Swapping side chains on a minibinder for a Babesia selenoprotein F/M domain

The target is a selenoprotein F/M domain-containing protein from Babesia, possibly just one domain of it.

Target sequence: MRSNAAKRIDRMLTFRPMPLNQLKKIEVTYARNNECVSDFVRDLVPLMAYGNKHIVFRTKTVEAEEEEYCALSLNSGSNTTLNLKLYRYPLQILQRILDIAGTEAEDTRNS

Starting binder: SGEEERMKAWLEQMKALAFRRWLERKREAARAAGREVEVSLEEMAAAANEIERRFEGYLEEWRRLRQ

In silico complex, binder last:
């Protein structure tokens, strides 16, 4: 009988990542005092980059009075810009990116 | 399945990526130090537990504020 820890590790090692195939580039411009975006850049962006080697990630800090935005460049040539002053929690930003450019989770393969 | 189901699916992916990245960094650090890579099941379980707690915290905050 395998332990619960061994089962969890096995799932993490064998889980197939869901790629952001539609994205070519993600640019994040934010103020250092924006805690939400700072957490997103620190905790989530590195994982997105690790799982999606095809995406070019650019991050840049600016002063608080400057515009804060996330520019998404799609393989189609389309561009979308998120106003980063609108979000309070990092998962809100992730959710919006997924809505715009995420390949649907495992469900698309079950059609 | 709704918005929450999609977020949960993405979080499972992110947790798996976080674990794989953690393990890769352990291997790289060992190689840089000239050591063989050795990560015990106990160490892997502790890392997986920490990752699980972190992302559960993110999900709980996301849920609470949607209500």
């Amino acid at each position: 009988m395998r332990s619960n820890a061994a089962k969890r590790i096995d799932r993490m090692l064998t889980f197939r990542p869901m790629p952001l195939n539609q994205l070519k580039k993600i640019e994040v411009t934010y103020a250092r005092n924006n805690e939400c975006v700072s957490d997103f850049v620190r905790d989530l962006v590195p994982l997105m980059a690790y799982g999606n080697k095809h995406i070019v990630f650019r991050t840049k800090t600016v002063e608080a009075e400057e515009e804060e935005y996330c520019a998404l460049s799609l393989n189609s040539g389309s561009n979308t810009t998120l106003n980063l002053k609108l979000y309070r929690y990092p998962l809100q930003i992730l959710q919006r990116i997924l809505d715009i450019a995420g390949t649907e989770a495992e469900d698309t393969r079950n059609s | 399945s709704g918005e929450e189901e999609r977020m949960k699916a993405w979080l499972e992916q992110m947790k798996a990526l976080a674990f794989r990245r953690w393990l890769e960094r352990k291997r790289e650090a060992a190689r840089a130090a000239g050591r063989e890579v050795e990560v015990s099941l106990e160490e892997m379980a502790a890392a997986a537990n920490e990752i699980e707690r972190r992302f559960e915290g993110y999900l709980e905050e996301w849920r609470r504020l949607r209500q």

Nothing was measured in a lab: the structures and the verdict on each swap were computed by a prediction model.

The first variant, F19Y+R21L, was disfavored against the starting binder, which remained the reference, or best design so far. On the binder's first helix, F19 had touched the target's I9, M12 and L13, whereas tyrosine kept only M12. A hydroxyl may suit that greasy patch poorly. But L21 also changed things, adding target P46 to its Y50 contact, and the whole pose shifted, so neither swap could be singled out.

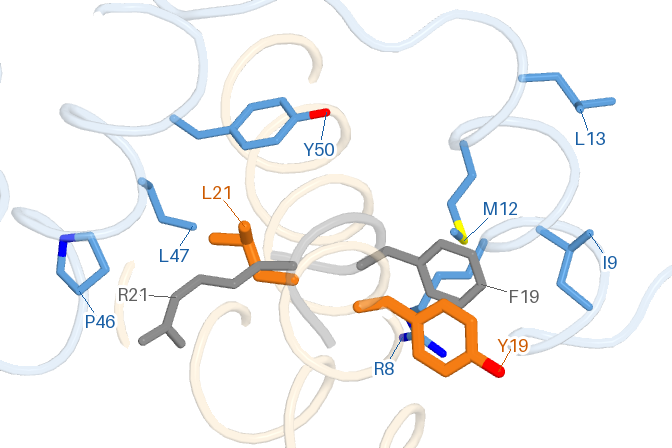
F19Y+R21L near target I9, M12, L13, P46 and Y50, with old side chains in gray, new ones in orange and target residues in blue. Dashes in these pictures mark polar contacts in a single prediction; the text goes by what most predictions agree on, which may be fewer bonds.

With W10F, the modelled interface deteriorated. The first-helix tryptophan had lain against the target's M18, L20 and L98, and with phenylalanine the binder could not be placed reliably. The smaller ring probably could not span that hydrophobic surface.

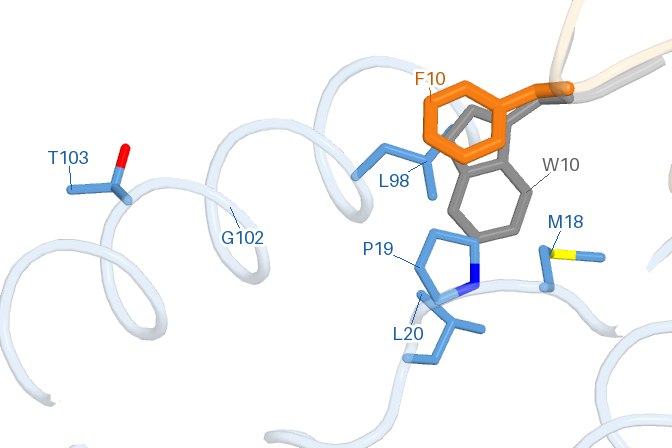
W10F with target M18, L20 and L98.

E24Q+L59K was also disfavored and left the pose uncertain. Binder E24 had hydrogen-bonded to target Y50, while L59, on the second helix, only grazed target L91. A weakened hydrogen bond or a new charge near a hydrophobic spot could have been responsible.

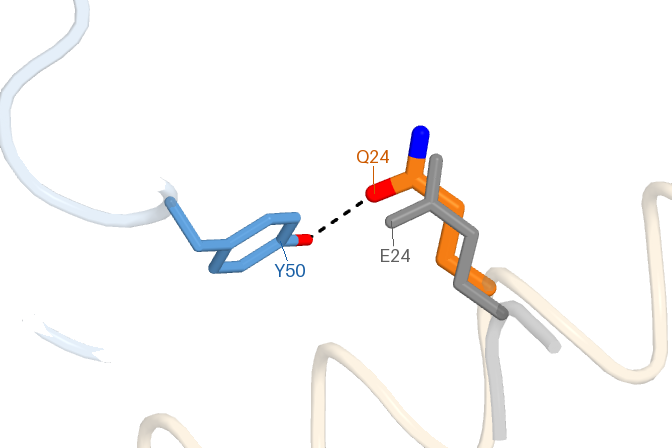
E24Q beside target Y50.

The calculation strongly disfavored A45T+F55R, which gave no dependable pose. Binder A45 had been peripheral, but F55 had rested on the target's L44 and L47. Forcing a charged arginine against two leucines seemed the likelier problem, though it was not tested alone.

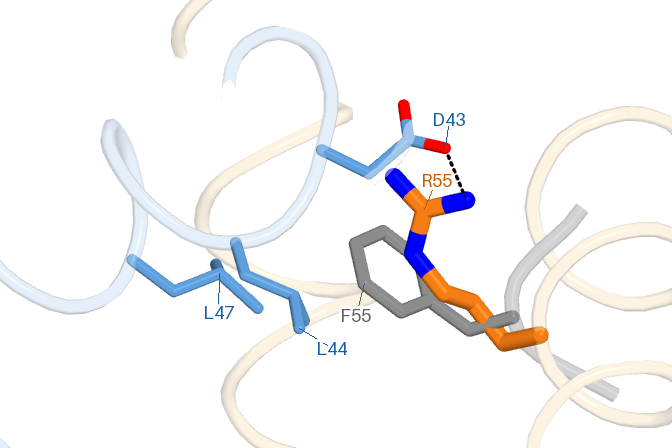
F55R with target D43, L44 and L47.

E61Q improved the modelled interface and became the reference. Both glutamate and glutamine leaned on target Y89 from the second helix, and elsewhere binder M14 gained a contact with target M18. A neutral amide may sit more comfortably than a charge beside an aromatic ring, but the contacts offered little explanation.

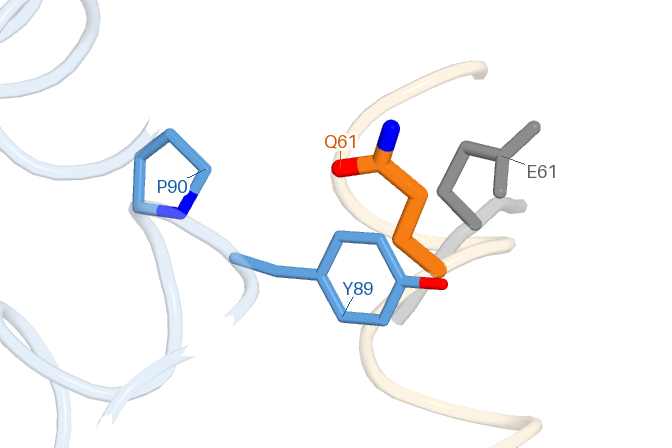
E61Q next to target Y89 and P90.

Under M7F+R66D, the modelled interface deteriorated sharply. Binder M7 had touched target Q95, whereas phenylalanine met L91 instead, and binder E3 lost its hydrogen bond to Q95. Position 66 had no lasting target contact either way. The rigid ring may have unsettled the first helix, although the charge reversal could also have mattered.

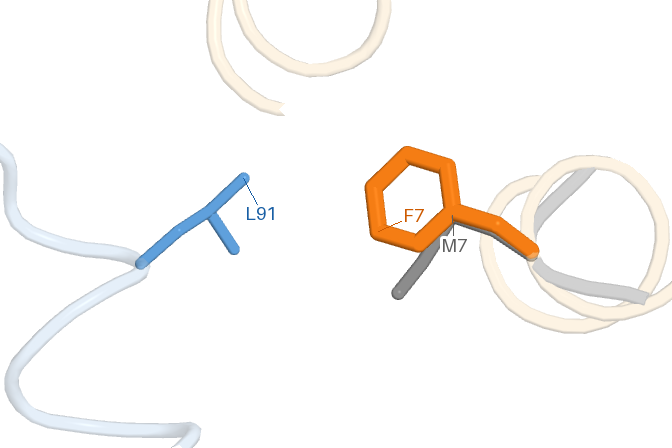
M7F near target L91, with the old binder laid onto the new pose.

M14L+N49T was favored and took over as the reference. In the binder's first helix, L14 kept methionine's contacts with target M18 and L47 but let go of L44. On the second, T49 hydrogen-bonded to target R8, as asparagine had. Binder M7 and W10 gained contacts with target L91 and Q95 respectively, and binder E52 formed a salt bridge to R8. The pair may have seated the helices more snugly.

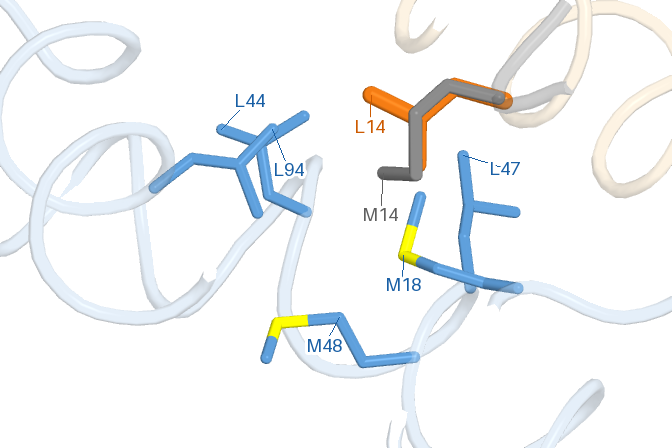
M14L among target M18, L44, L47, M48 and L94.

Changing the same positions again with L14I+T49Y made the modelled interface deteriorate. Isoleucine only brushed the target's M18 and L47, and tyrosine lost the hydrogen bond to target R8. Binder R6 also lost its salt bridge to target D99. Isoleucine branches closer to the backbone than leucine and may have filled the hollow poorly, but the two effects were not separated.

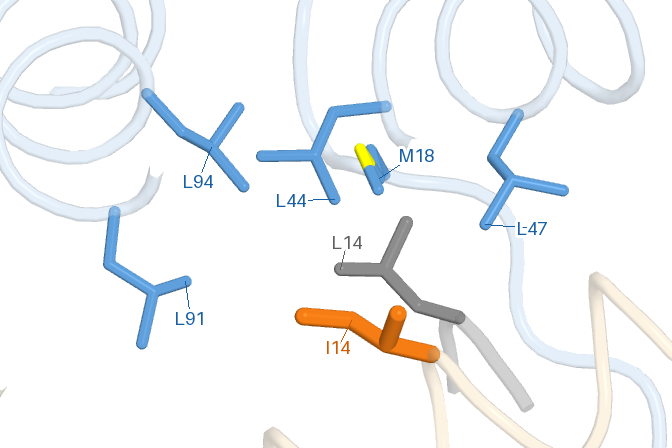
L14I among target M18, L44, L47, L91 and L94.

The calculation favored L17A+R20Q, making it the new reference. Binder L17 had touched the target's F15, L47, Y50 and G51, while alanine touched only P17. Q20 stayed against target Y50 and hydrogen-bonded to the backbone of M12 and F15, where arginine had used L13 and F15. Binder I51 gained target M12, though the E52 salt bridge was lost. Two smaller side chains perhaps let the first helix settle better against the target's loop.

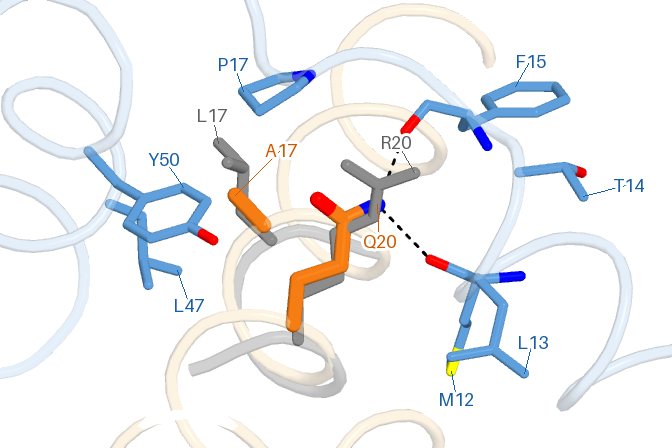
L17A+R20Q with target M12, L13, F15, P17, L47 and Y50.

Q20M+R54E was disfavored. Methionine touched the target's L13 and Y50 but, lacking a donor group, could not keep glutamine's backbone hydrogen bonds. On the second helix, R54 had by now formed a salt bridge with target D43, and glutamate made no stable contact. Either polar loss could account for the result.

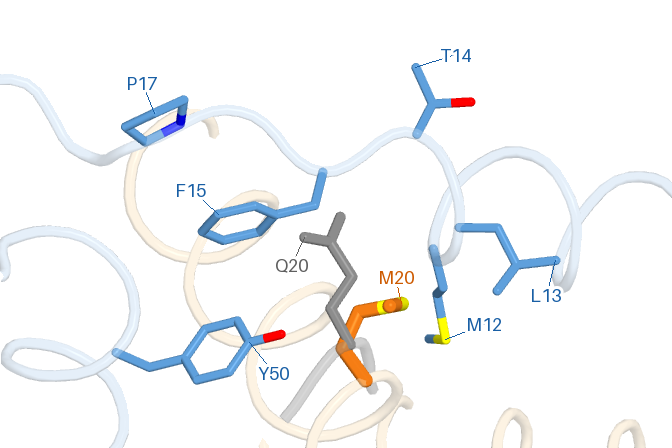
Q20M near target M12, L13, F15 and Y50.

For L65M, the modelled interface deteriorated. Near the end of the binder's second helix, leucine had touched both Y89 and Q92 on the target, and methionine held only Y89. Several first-helix contacts rearranged too. The slimmer, more flexible chain may have braced this end less well.

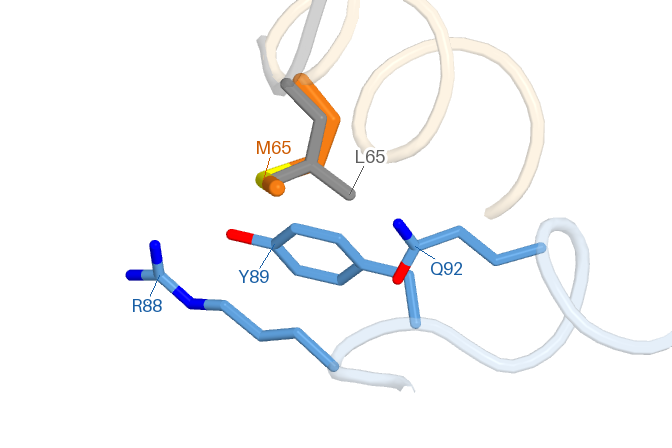
L65M beside target R88, Y89 and Q92.

A48T+Q61V was heavily disfavored, with no trustworthy pose. Binder A48 had sat against target M12, and Q61 against target Y89. Threonine may have crowded a spot sized for alanine, and both new residues branch near the backbone, which helices tend to tolerate poorly.

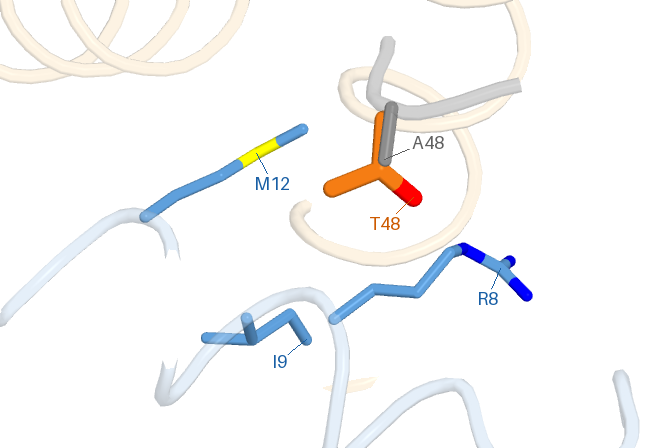
A48T with target R8, I9 and M12.

T49E+L65I left the modelled interface essentially unchanged, so the reference stayed. Binder E49 only skimmed target R8, despite their opposite charges, while I65 kept both Y89 and Q92 on the target. Unless the swaps offset each other, the hydrogen bond from position 49 was dispensable.

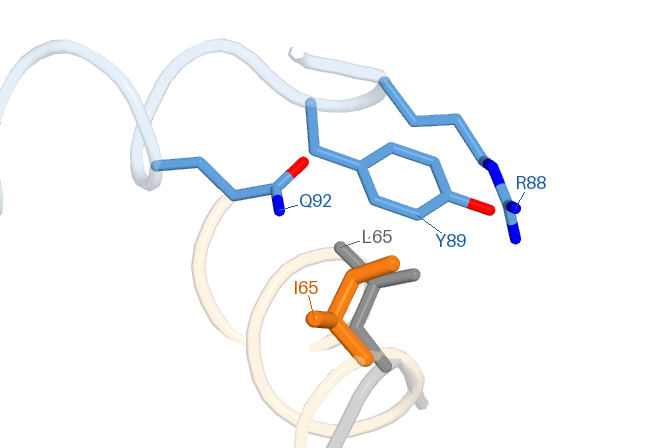
L65I beside target R88, Y89 and Q92.

A steep deterioration of the modelled interface followed Y58I. This second-helix tyrosine had touched the target's D39, D43, P90 and L91 and hydrogen-bonded to D43. Isoleucine kept only L91, and binder F55 slipped off target L44. The site apparently needed a ring's reach, perhaps along with the hydroxyl, since it mixes hydrophobic and acidic residues.

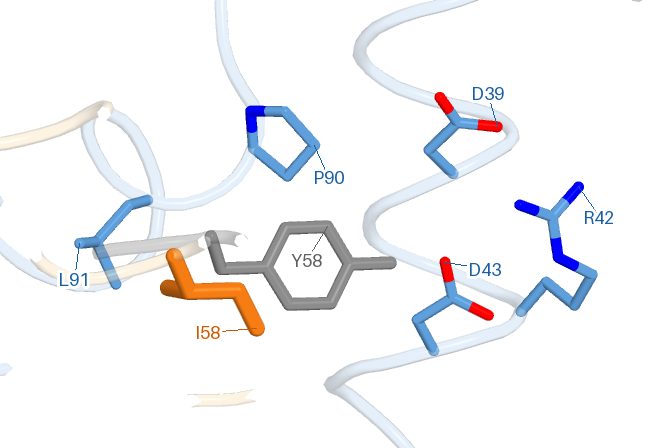
Y58I with target D39, D43, P90 and L91.

A18M+W62E was strongly disfavored, and no reliable pose emerged. Binder A18 had fitted against target L47, while W62 had covered target L91 and Q95 and hydrogen-bonded to the latter. Trading that broad ring for a charge probably hurt, and methionine may have been too large for the alanine's place.

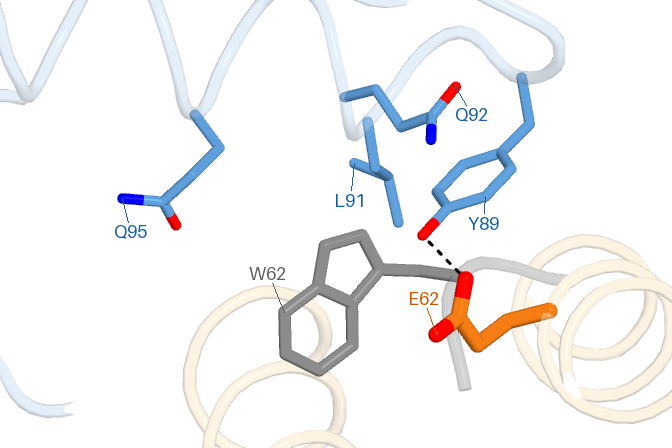
W62E with target Y89, L91, Q92 and Q95.

The modelled interface also deteriorated greatly with L11W+L41I. Binder position 11 still touched target L91, and position 41 still only grazed target I9. The losses lay elsewhere: binder W10, F55 and Y58 parted from target Q95, L44 and D39 respectively. A bulky tryptophan may have nudged both helices out of place, though it was not tried alone.

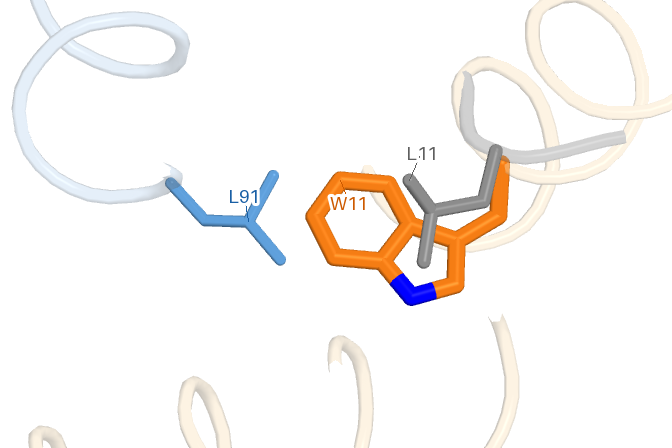
L11W against target L91.

L65W was neither favored nor disfavored, and the reference was kept. Tryptophan touched target Y89 and Q92, just as leucine and isoleucine had. This end of the binder seemed to accept different sizes provided both contacts survived.

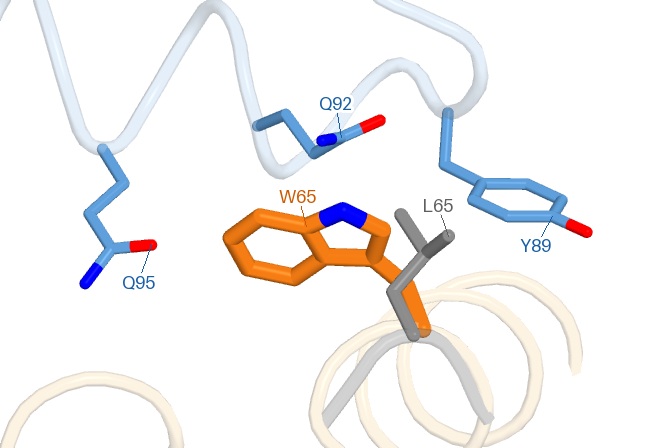
L65W beside target Y89, Q92 and Q95.

Q13M made no real difference to the modelled interface and was not carried forward. On the first helix, methionine added target P19 to glutamine's contact with M18. Binder A17 gained target L47 and Y50, but binder L14 lost target L94. The extra hydrophobic contact brought no net predicted benefit.

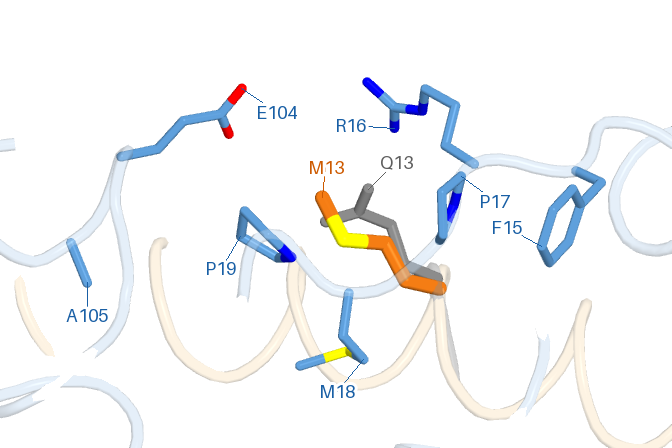
Q13M near target F15, P17, M18 and P19.

The best design overall carried M14L+L17A+R20Q+N49T+E61Q. The calculation favored it over the start by a wide margin, and its interface was predicted with confidence.

Final binder: SGEEERMKAWLEQLKAAAFQRWLERKREAARAAGREVEVSLEEMAAAATEIERRFEGYLEQWRRLRQ

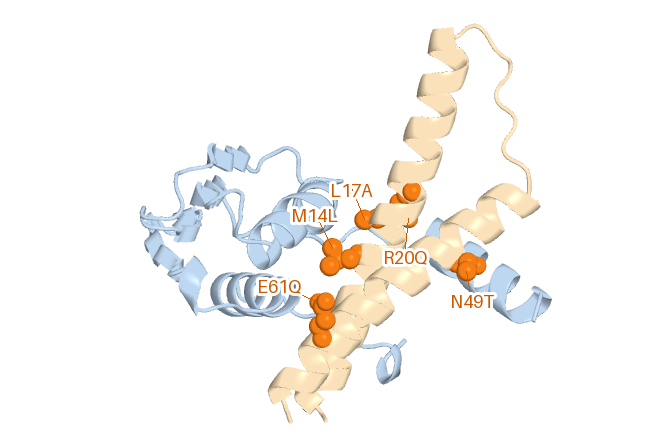
The final complex, with the target in pale blue, the binder in pale orange and side chains that differ from the start as orange spheres.

Against this target, the predictions favor two helices anchored by aromatic side chains. Single swaps made the clearest case for binder W10, over target M18 and L98, and Y58, reaching from target D43 to L91. Paired swaps suggested keeping F19 on the target's I9, M12 and L13, F55 on its L44 and L47, and W62 on its L91 and Q95. Around these, the favored binder had leucine at 11 and 14, methionine at 7, and small alanines at 17, 18 and 48.

At the polar positions, the predictions favor neutral glutamine at binder 61 beside target Y89 and, less certainly, a hydrogen-bond donor at 20 for the target's backbone and arginine at 54 opposite target D43. Binder positions 13 and 49 have some latitude, as does 65 if it reaches both Y89 and Q92 on the target. The calculations argue against shrinking the aromatic anchors and, with the caution due to paired swaps, against putting charges on the target's leucines or adding bulk where a smaller side chain already fits.